Researcher: The target is an acylphosphatase from a Deltaproteobacteria bacterium, and the binder is a 90-residue minibinder.

Target sequence: MVLRLQIYGRVQGVYYRASTQKYARSLGLVGWVRNRSDGSVELCALDRENPQMDSSKYAQLQDWCHKGPTHANVIRVECNWLEQIEDWSDFLILQTT

Starting design: SLEAYVNDVKNAVEVAEKIKKKLAKAKKAGDKKAVAKTTQELKEILYDVTDEELEQGLNKVKNNPKLKKKFLAYKKKLLKYRKEFEAANQ

A model of the two together, with the target as the first chain:
Amino acid sequence: MVLRLQIYGRVQGVYYRASTQKYARSLGLVGWVRNRSDGSVELCALDRENPQMDSSKYAQLQDWCHKGPTHANVIRVECNWLEQIEDWSDFLILQTT
Amino acid sequence: SLEAYVNDVKNAVEVAEKIKKKLAKAKKAGDKKAVAKTTQELKEILYDVTDEELEQGLNKVKNNPKLKKKFLAYKKKLLKYRKEFEAANQ
Repeated sequence: MVLRLQIYGRVQGVYYRASTQKYARSLGLVGWVRNRSDGSVELCALDRENPQMDSSKYAQLQDWCHKGPTHANVIRVECNWLEQIEDWSDFLILQTT
Repeated sequence: SLEAYVNDVKNAVEVAEKIKKKLAKAKKAGDKKAVAKTTQELKEILYDVTDEELEQGLNKVKNNPKLKKKFLAYKKKLLKYRKEFEAANQ
């Protein structure tokens, strides 16, 4: 299972993506983060060692995303679980869509 | 929304201005640790929006004169602050 989050608030232009990448990498998670054209930030994360919804790494990333970096103002976080269709070798920042 | 592209750059400029004030206070106080930390914070904010994203944002708003004007104004400030940062920290 892949964790998908969509983060709403003052979350673009505040170093959110790079901070998320850094934190996700520190947990050993793979996947990506990107800005969305609606002003939100979206991510997908995979715990390759324990790809189950109850992985503590997924919970830690979710908790961090509710706060974000210092200058972010997170209003809402939406969570979805996706089937593991893709695999990634790193946690990357993708182009805005 | 097209406004999101303007707000991305607007947020970066506004946050950079706050950090620049914090940095000036740290320098006046002679607090070396705060100066180093705040300088890194400023760098992170100034370069969070990439050159590619600035180009993409302009392309998205170019046919909306009001948003284009706002975007260019914020982009001009951001690039000015980057130039000042590089001069002071090269």

How does the binder sit?

Modeller: The structures and binding effects here are all model predictions, not experimental findings. Binder helix 1 runs along target R10, Q12, G13, S37 and H71. Helix 2 meets target V14, Y15 and H71, the following loop lies against V14, Y15 and R17, and helix 3 reaches R17 and T96.

Researcher: Take that design as the reference. What does Q56→Y do in binder helix 3?

Modeller: It is predicted to weaken binding. Q56 hydrogen-bonds to the backbone of target T96, whereas tyrosine only grazes Q95 and T96. The bond from binder E41 to target H71 also disappears.

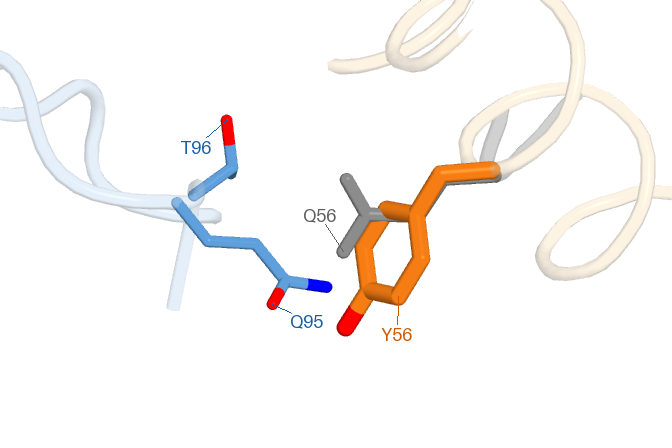
Q56→Y beside target Q95 and T96, with the old side chain gray, the new one orange and target residues blue. These views use one predicted model apiece and draw its polar contacts as dashes; the description keeps to bonds found in a majority of the models.

Researcher: And D48→V, in the binder loop?

Modeller: This mutant is expected to be a much weaker binder. D48 hydrogen-bonds to the backbone of target V14 and Y15, rests against Y15, and meets R17 through a backbone hydrogen bond and a salt bridge. Valine cannot supply those polar side-chain interactions, which may be why no reliable pose emerges.

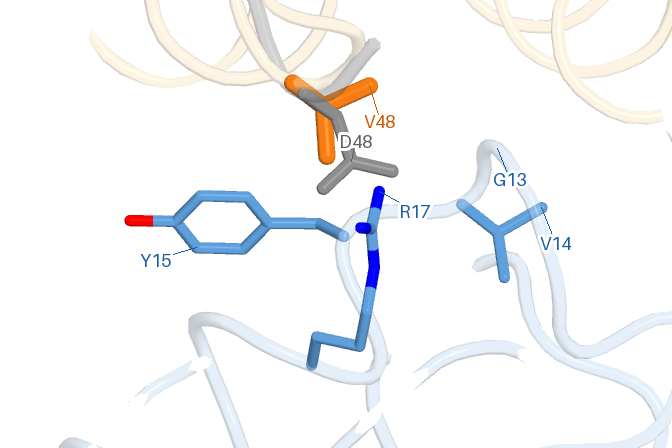
D48→V with target G13, V14, Y15 and R17.

Researcher: What about I45→V in helix 2?

Modeller: The modelled interface deteriorates sharply. I45 packs against target V14, while the shorter valine merely brushes G13. Binder A12 and D48 gain contact with G13, but the hydrogen bonds to target H71 and T96 go. Isoleucine's extra carbon seems to help seat the helix.

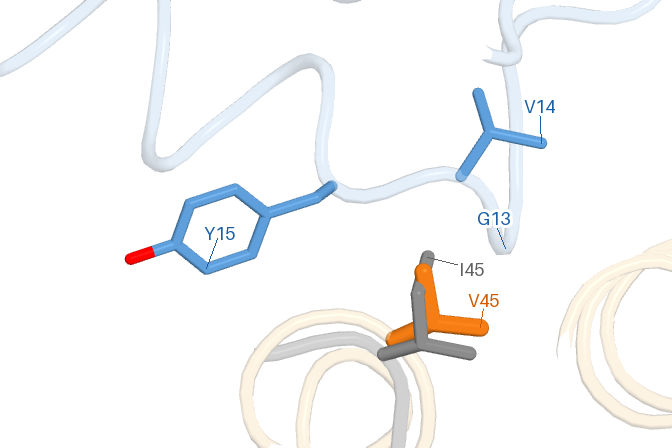
I45→V with target G13, V14 and Y15.

Researcher: How does I19→Y fare in helix 1?

Modeller: It is predicted to bind far worse. Tyrosine keeps isoleucine's packing on target H71 and adds a hydrogen bond to it, but binder E41 loses its own. The larger ring may disturb a better arrangement around the histidine.

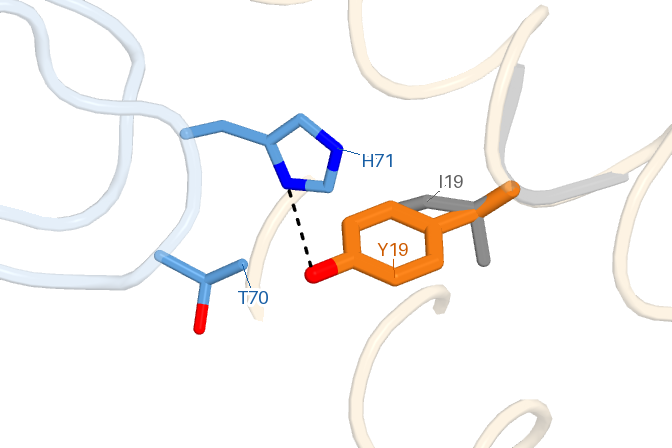
I19→Y with target T70 and H71.

Researcher: Back in the loop, D48→G?

Modeller: That is predicted to weaken binding, though less than valine. Glycine makes only glancing contact with target Y15 and R17, so the aspartate's network is gone, along with the bond from binder E41 to target H71.

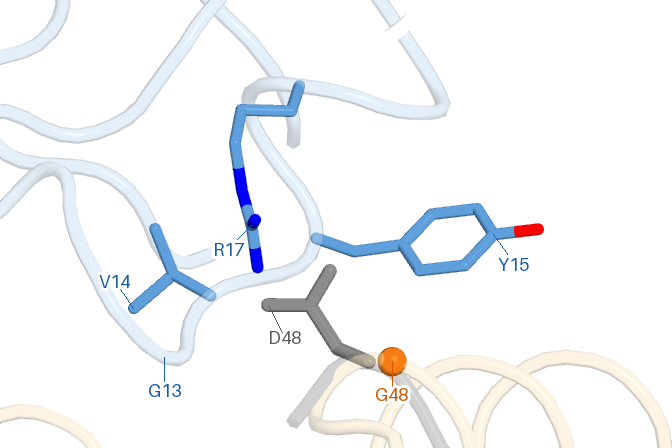
D48→G with target G13, V14, Y15 and R17.

Researcher: What happens with E53→D in helix 3?

Modeller: The modelled interface improves, and this mutant becomes the reference. Either acid forms a salt bridge with target R17, but binder Q56 now also packs against target Q95. Perhaps the shorter side chain lets helix 3 settle closer.

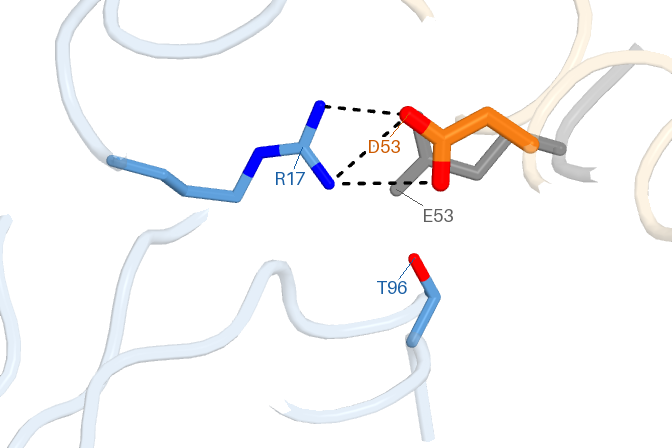
E53→D with target R17 and T96.

Researcher: And N11→D in helix 1?

Modeller: It is expected to be a far weaker binder, with no dependable pose. In the reference, N11 packs against target R10 and G13 and hydrogen-bonds to R10 and the Q12 backbone. An acid might seem suited to arginine, but aspartate lacks the amide's hydrogen-bond donor, which the backbone may need.

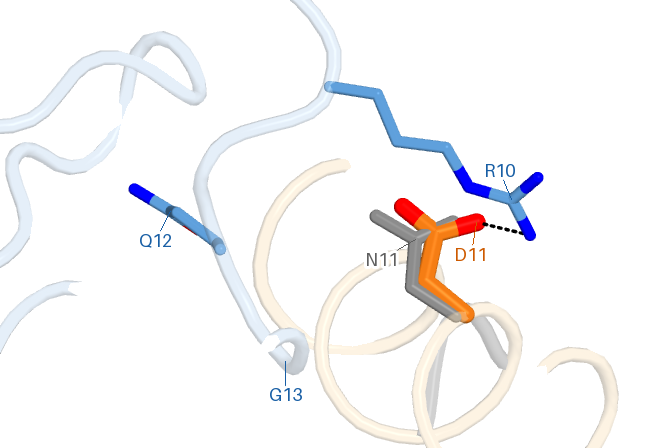
N11→D with target R10, Q12 and G13.

Researcher: What does E41→V do in helix 2?

Modeller: It is predicted to weaken binding greatly. E41 both packs against and hydrogen-bonds to target H71. Valine, short and nonpolar, hardly reaches the ring, suggesting that the histidine needs a polar partner here.

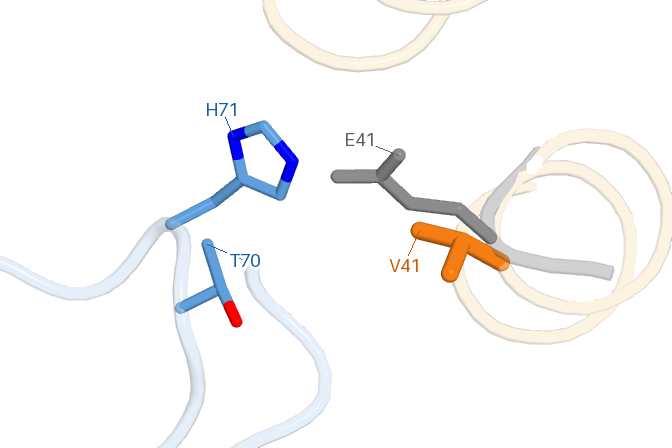
E41→V with target T70 and H71.

Researcher: Along the same helix, E44→M?

Modeller: This mutant is predicted to bind worse. Both residues lie against target Y15, so the contacts leave the loss unexplained. The position may prefer a polar tip.

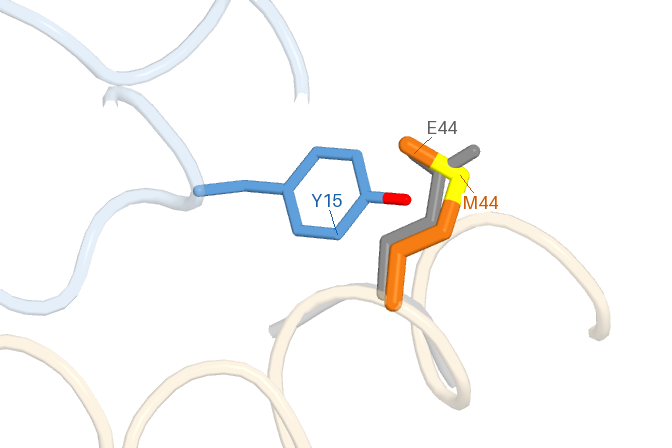
E44→M with target Y15.

Researcher: How about E41→D?

Modeller: Predicted binding is essentially unchanged, so E41 stays. Aspartate preserves the packing and hydrogen bond with target H71. Taken with valine, this suggests that the carboxylate matters more than its reach.

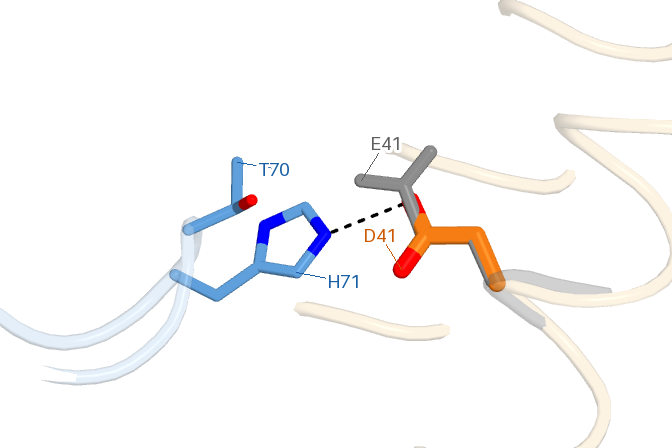
E41→D with target T70 and H71.

Researcher: Near the start of helix 1, A4→T?

Modeller: The modelled interface deteriorates. Alanine rests against target S37; threonine keeps that contact and adds hydrogen bonds to the S37 and G39 backbone. Those gains don't explain the result, though a branched side chain may fit poorly or strain the helix.

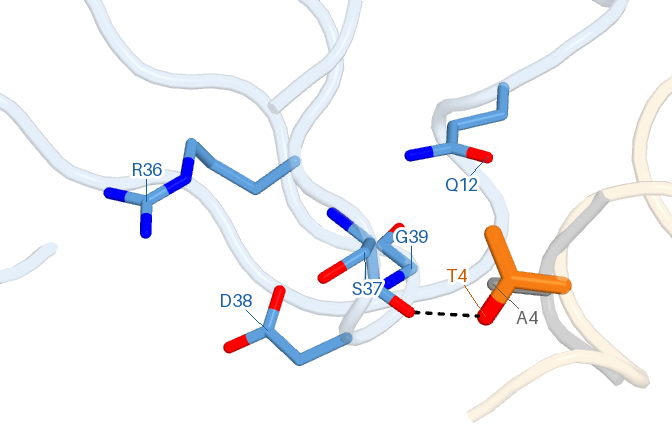
A4→T with target Q12, R36, S37, D38 and G39.

Researcher: And V15→Q, further along that helix?

Modeller: It is predicted to bind much worse. Glutamine packs against target H71 as valine does, and adds a hydrogen bond. That bond may not repay the cost of stripping water from a polar group in a nonpolar spot.

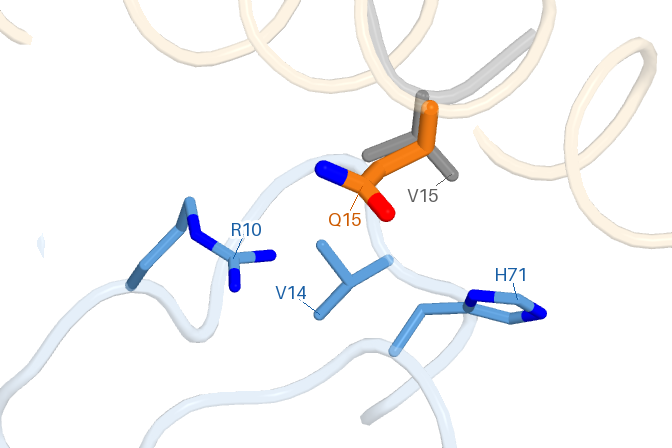
V15→Q with target R10, V14 and H71.

Researcher: What about D8→E, also in helix 1?

Modeller: This mutant is expected to be a stronger binder and becomes the reference, carrying D53 with it. Glutamate keeps the packing on target Q12 and trades a hydrogen bond to the G13 backbone for a salt bridge with R17 and a hydrogen bond to N35. Its extra length probably brings those partners within range.

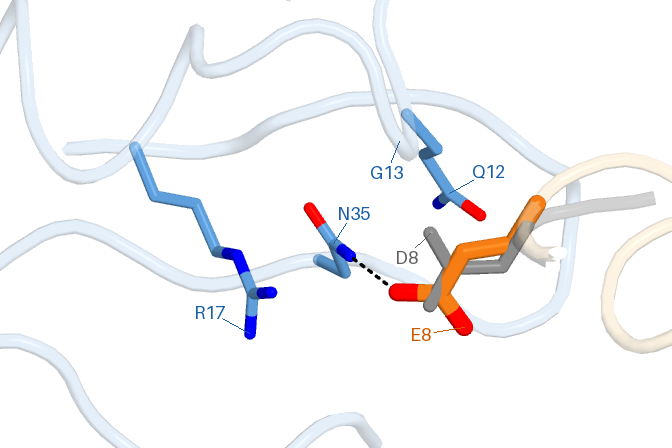
D8→E with target Q12, G13, R17 and N35.

Researcher: How does A4→G compare?

Modeller: It is predicted to weaken binding. Both residues now only skim the target around Q12, S37 and G39, but with glycine, binder S1 loses its backbone bond to target S37, although binder E41 gains packing on H71. Glycine may loosen the start of the helix; alanine is both small and helix-forming.

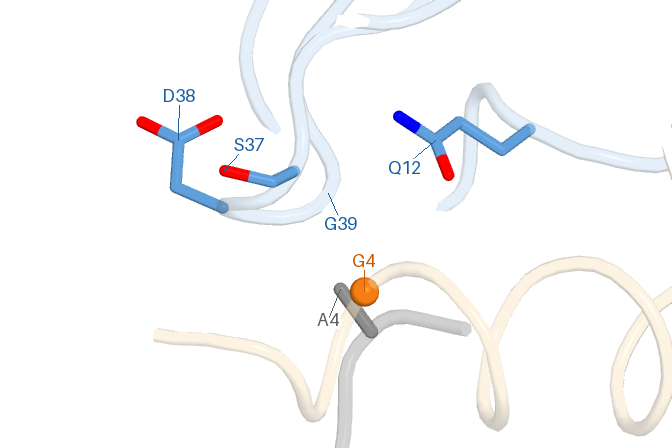
A4→G with target Q12, S37, D38 and G39.

Researcher: And E44→D?

Modeller: The modelled interface holds about level, and E44 stays. In this reference, glutamate packs against target Y15 and forms a salt bridge with target K22. Aspartate keeps the packing and swaps the bridge for a hydrogen bond to Y15. Binder K18 also moves away from the like-charged target R10, so the changes may balance.

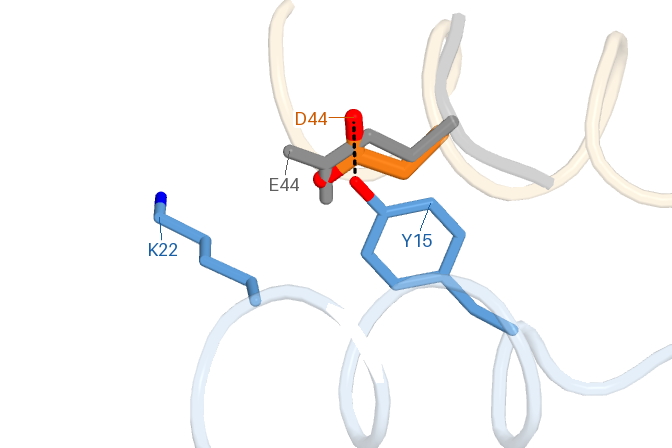
E44→D with target Y15 and K22.

Researcher: What does V15→I do?

Modeller: Predicted binding barely changes, so V15 remains. Isoleucine keeps contact with target H71 and adds V14. Binder I45 gains packing on H71, while binder A12 loses it on G13. A slightly larger nonpolar group seems to fit without benefit.

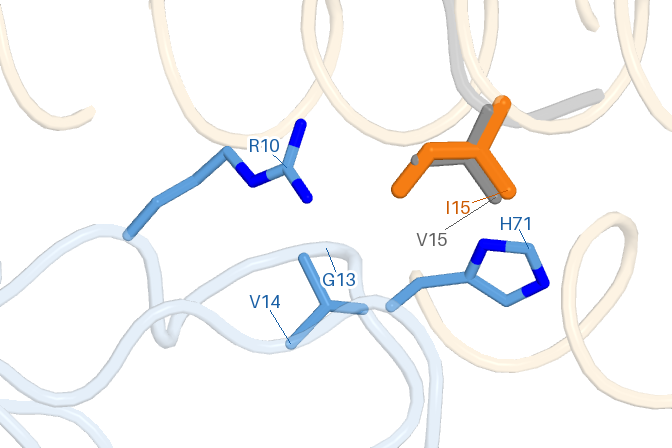
V15→I with target R10, G13, V14 and H71.

Researcher: What about D48→G on the current reference?

Modeller: This time it is predicted to bind about as well, though D48 is retained. Glycine loses the side-chain network but keeps the backbone hydrogen bond to target R17, and binder A12 gains a backbone bond to target G13. With binder E8 now pairing with R17, the aspartate may matter less, although D53 also differs from the earlier background.

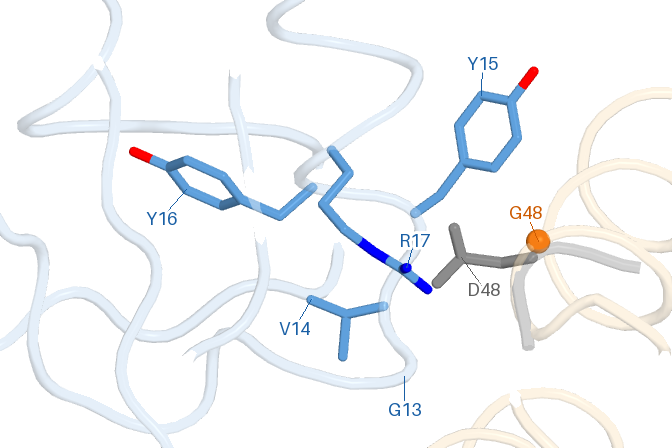
D48→G with target G13, V14, Y15, Y16 and R17.

Researcher: And V15→A?

Modeller: It is expected to be a comparable binder, and the reference stands. Alanine still touches target H71, binder I45 gains contact there, and binder K18 leaves target R10. Nonpolar character seems to matter more than size, though glutamine was assessed before E8 arrived.

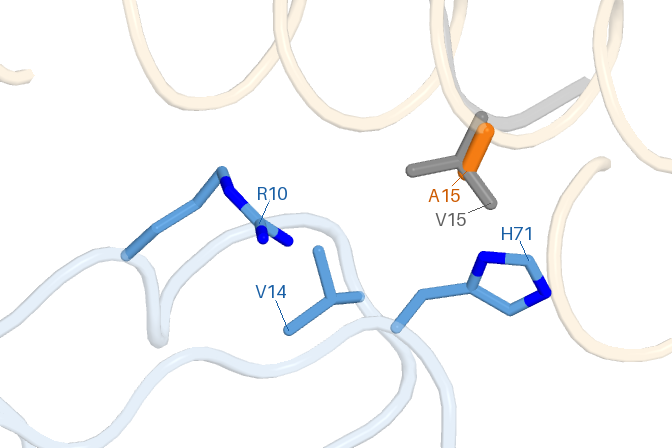
V15→A with target R10, V14 and H71.

Researcher: How does E44→Q fare?

Modeller: The modelled interface is neither better nor worse, so E44 stays. Glutamine packs against target Y15 without the K22 salt bridge. Binder E41 gains packing on target H71, and binder K18 again parts from target R10. The charge looks dispensable, provided the residue stays polar.

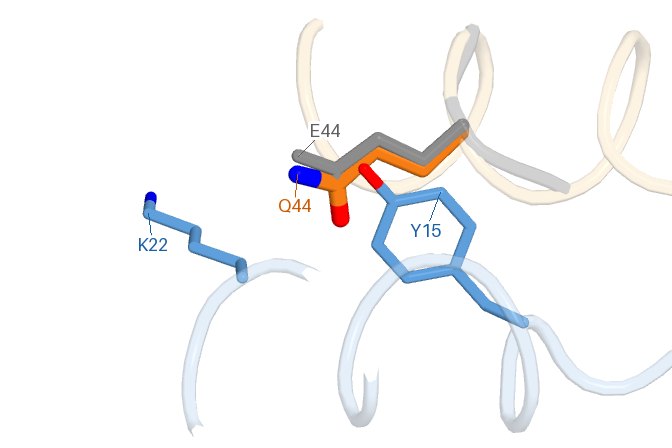
E44→Q with target Y15 and K22.

Researcher: Which design is best overall?

Modeller: The one carrying D8→E/E53→D. It is predicted to bind far better than the starting design, and its interface is modelled with confidence.

Final design: SLEAYVNEVKNAVEVAEKIKKKLAKAKKAGDKKAVAKTTQELKEILYDVTDEDLEQGLNKVKNNPKLKKKFLAYKKKLLKYRKEFEAANQ

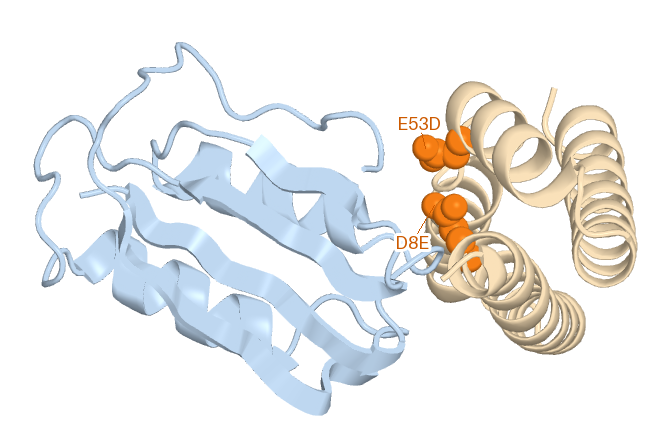
The final complex, with the target pale blue, the binder pale orange and the side chains that differ from the start as orange spheres.

Researcher: So what does this target want from a binder?

Modeller: The predictions favor acids of the right length around target R17: glutamate at binder position 8, which also reaches target N35, and aspartate at 53. Aspartate at 48 grips the backbone of target V14 and Y15, and glycine substitutes there only in the improved design. Binder N11 suits target R10 and Q12, I45 covers target V14, and Q56 holds target T96. Around target H71, they favor an acid at binder 41, isoleucine at 19 and a small or medium nonpolar residue at 15. Alanine suits position 4, and a polar residue at 44 suits target Y15.

They disfavor valine at 41, 45 or 48, tyrosine at 19 or 56, aspartate at 11, methionine at 44 and glycine at 4. Extra hydrogen bonds alone are a poor guide: threonine at 4, glutamine at 15 and tyrosine at 19 all make new ones, yet each is predicted to weaken binding.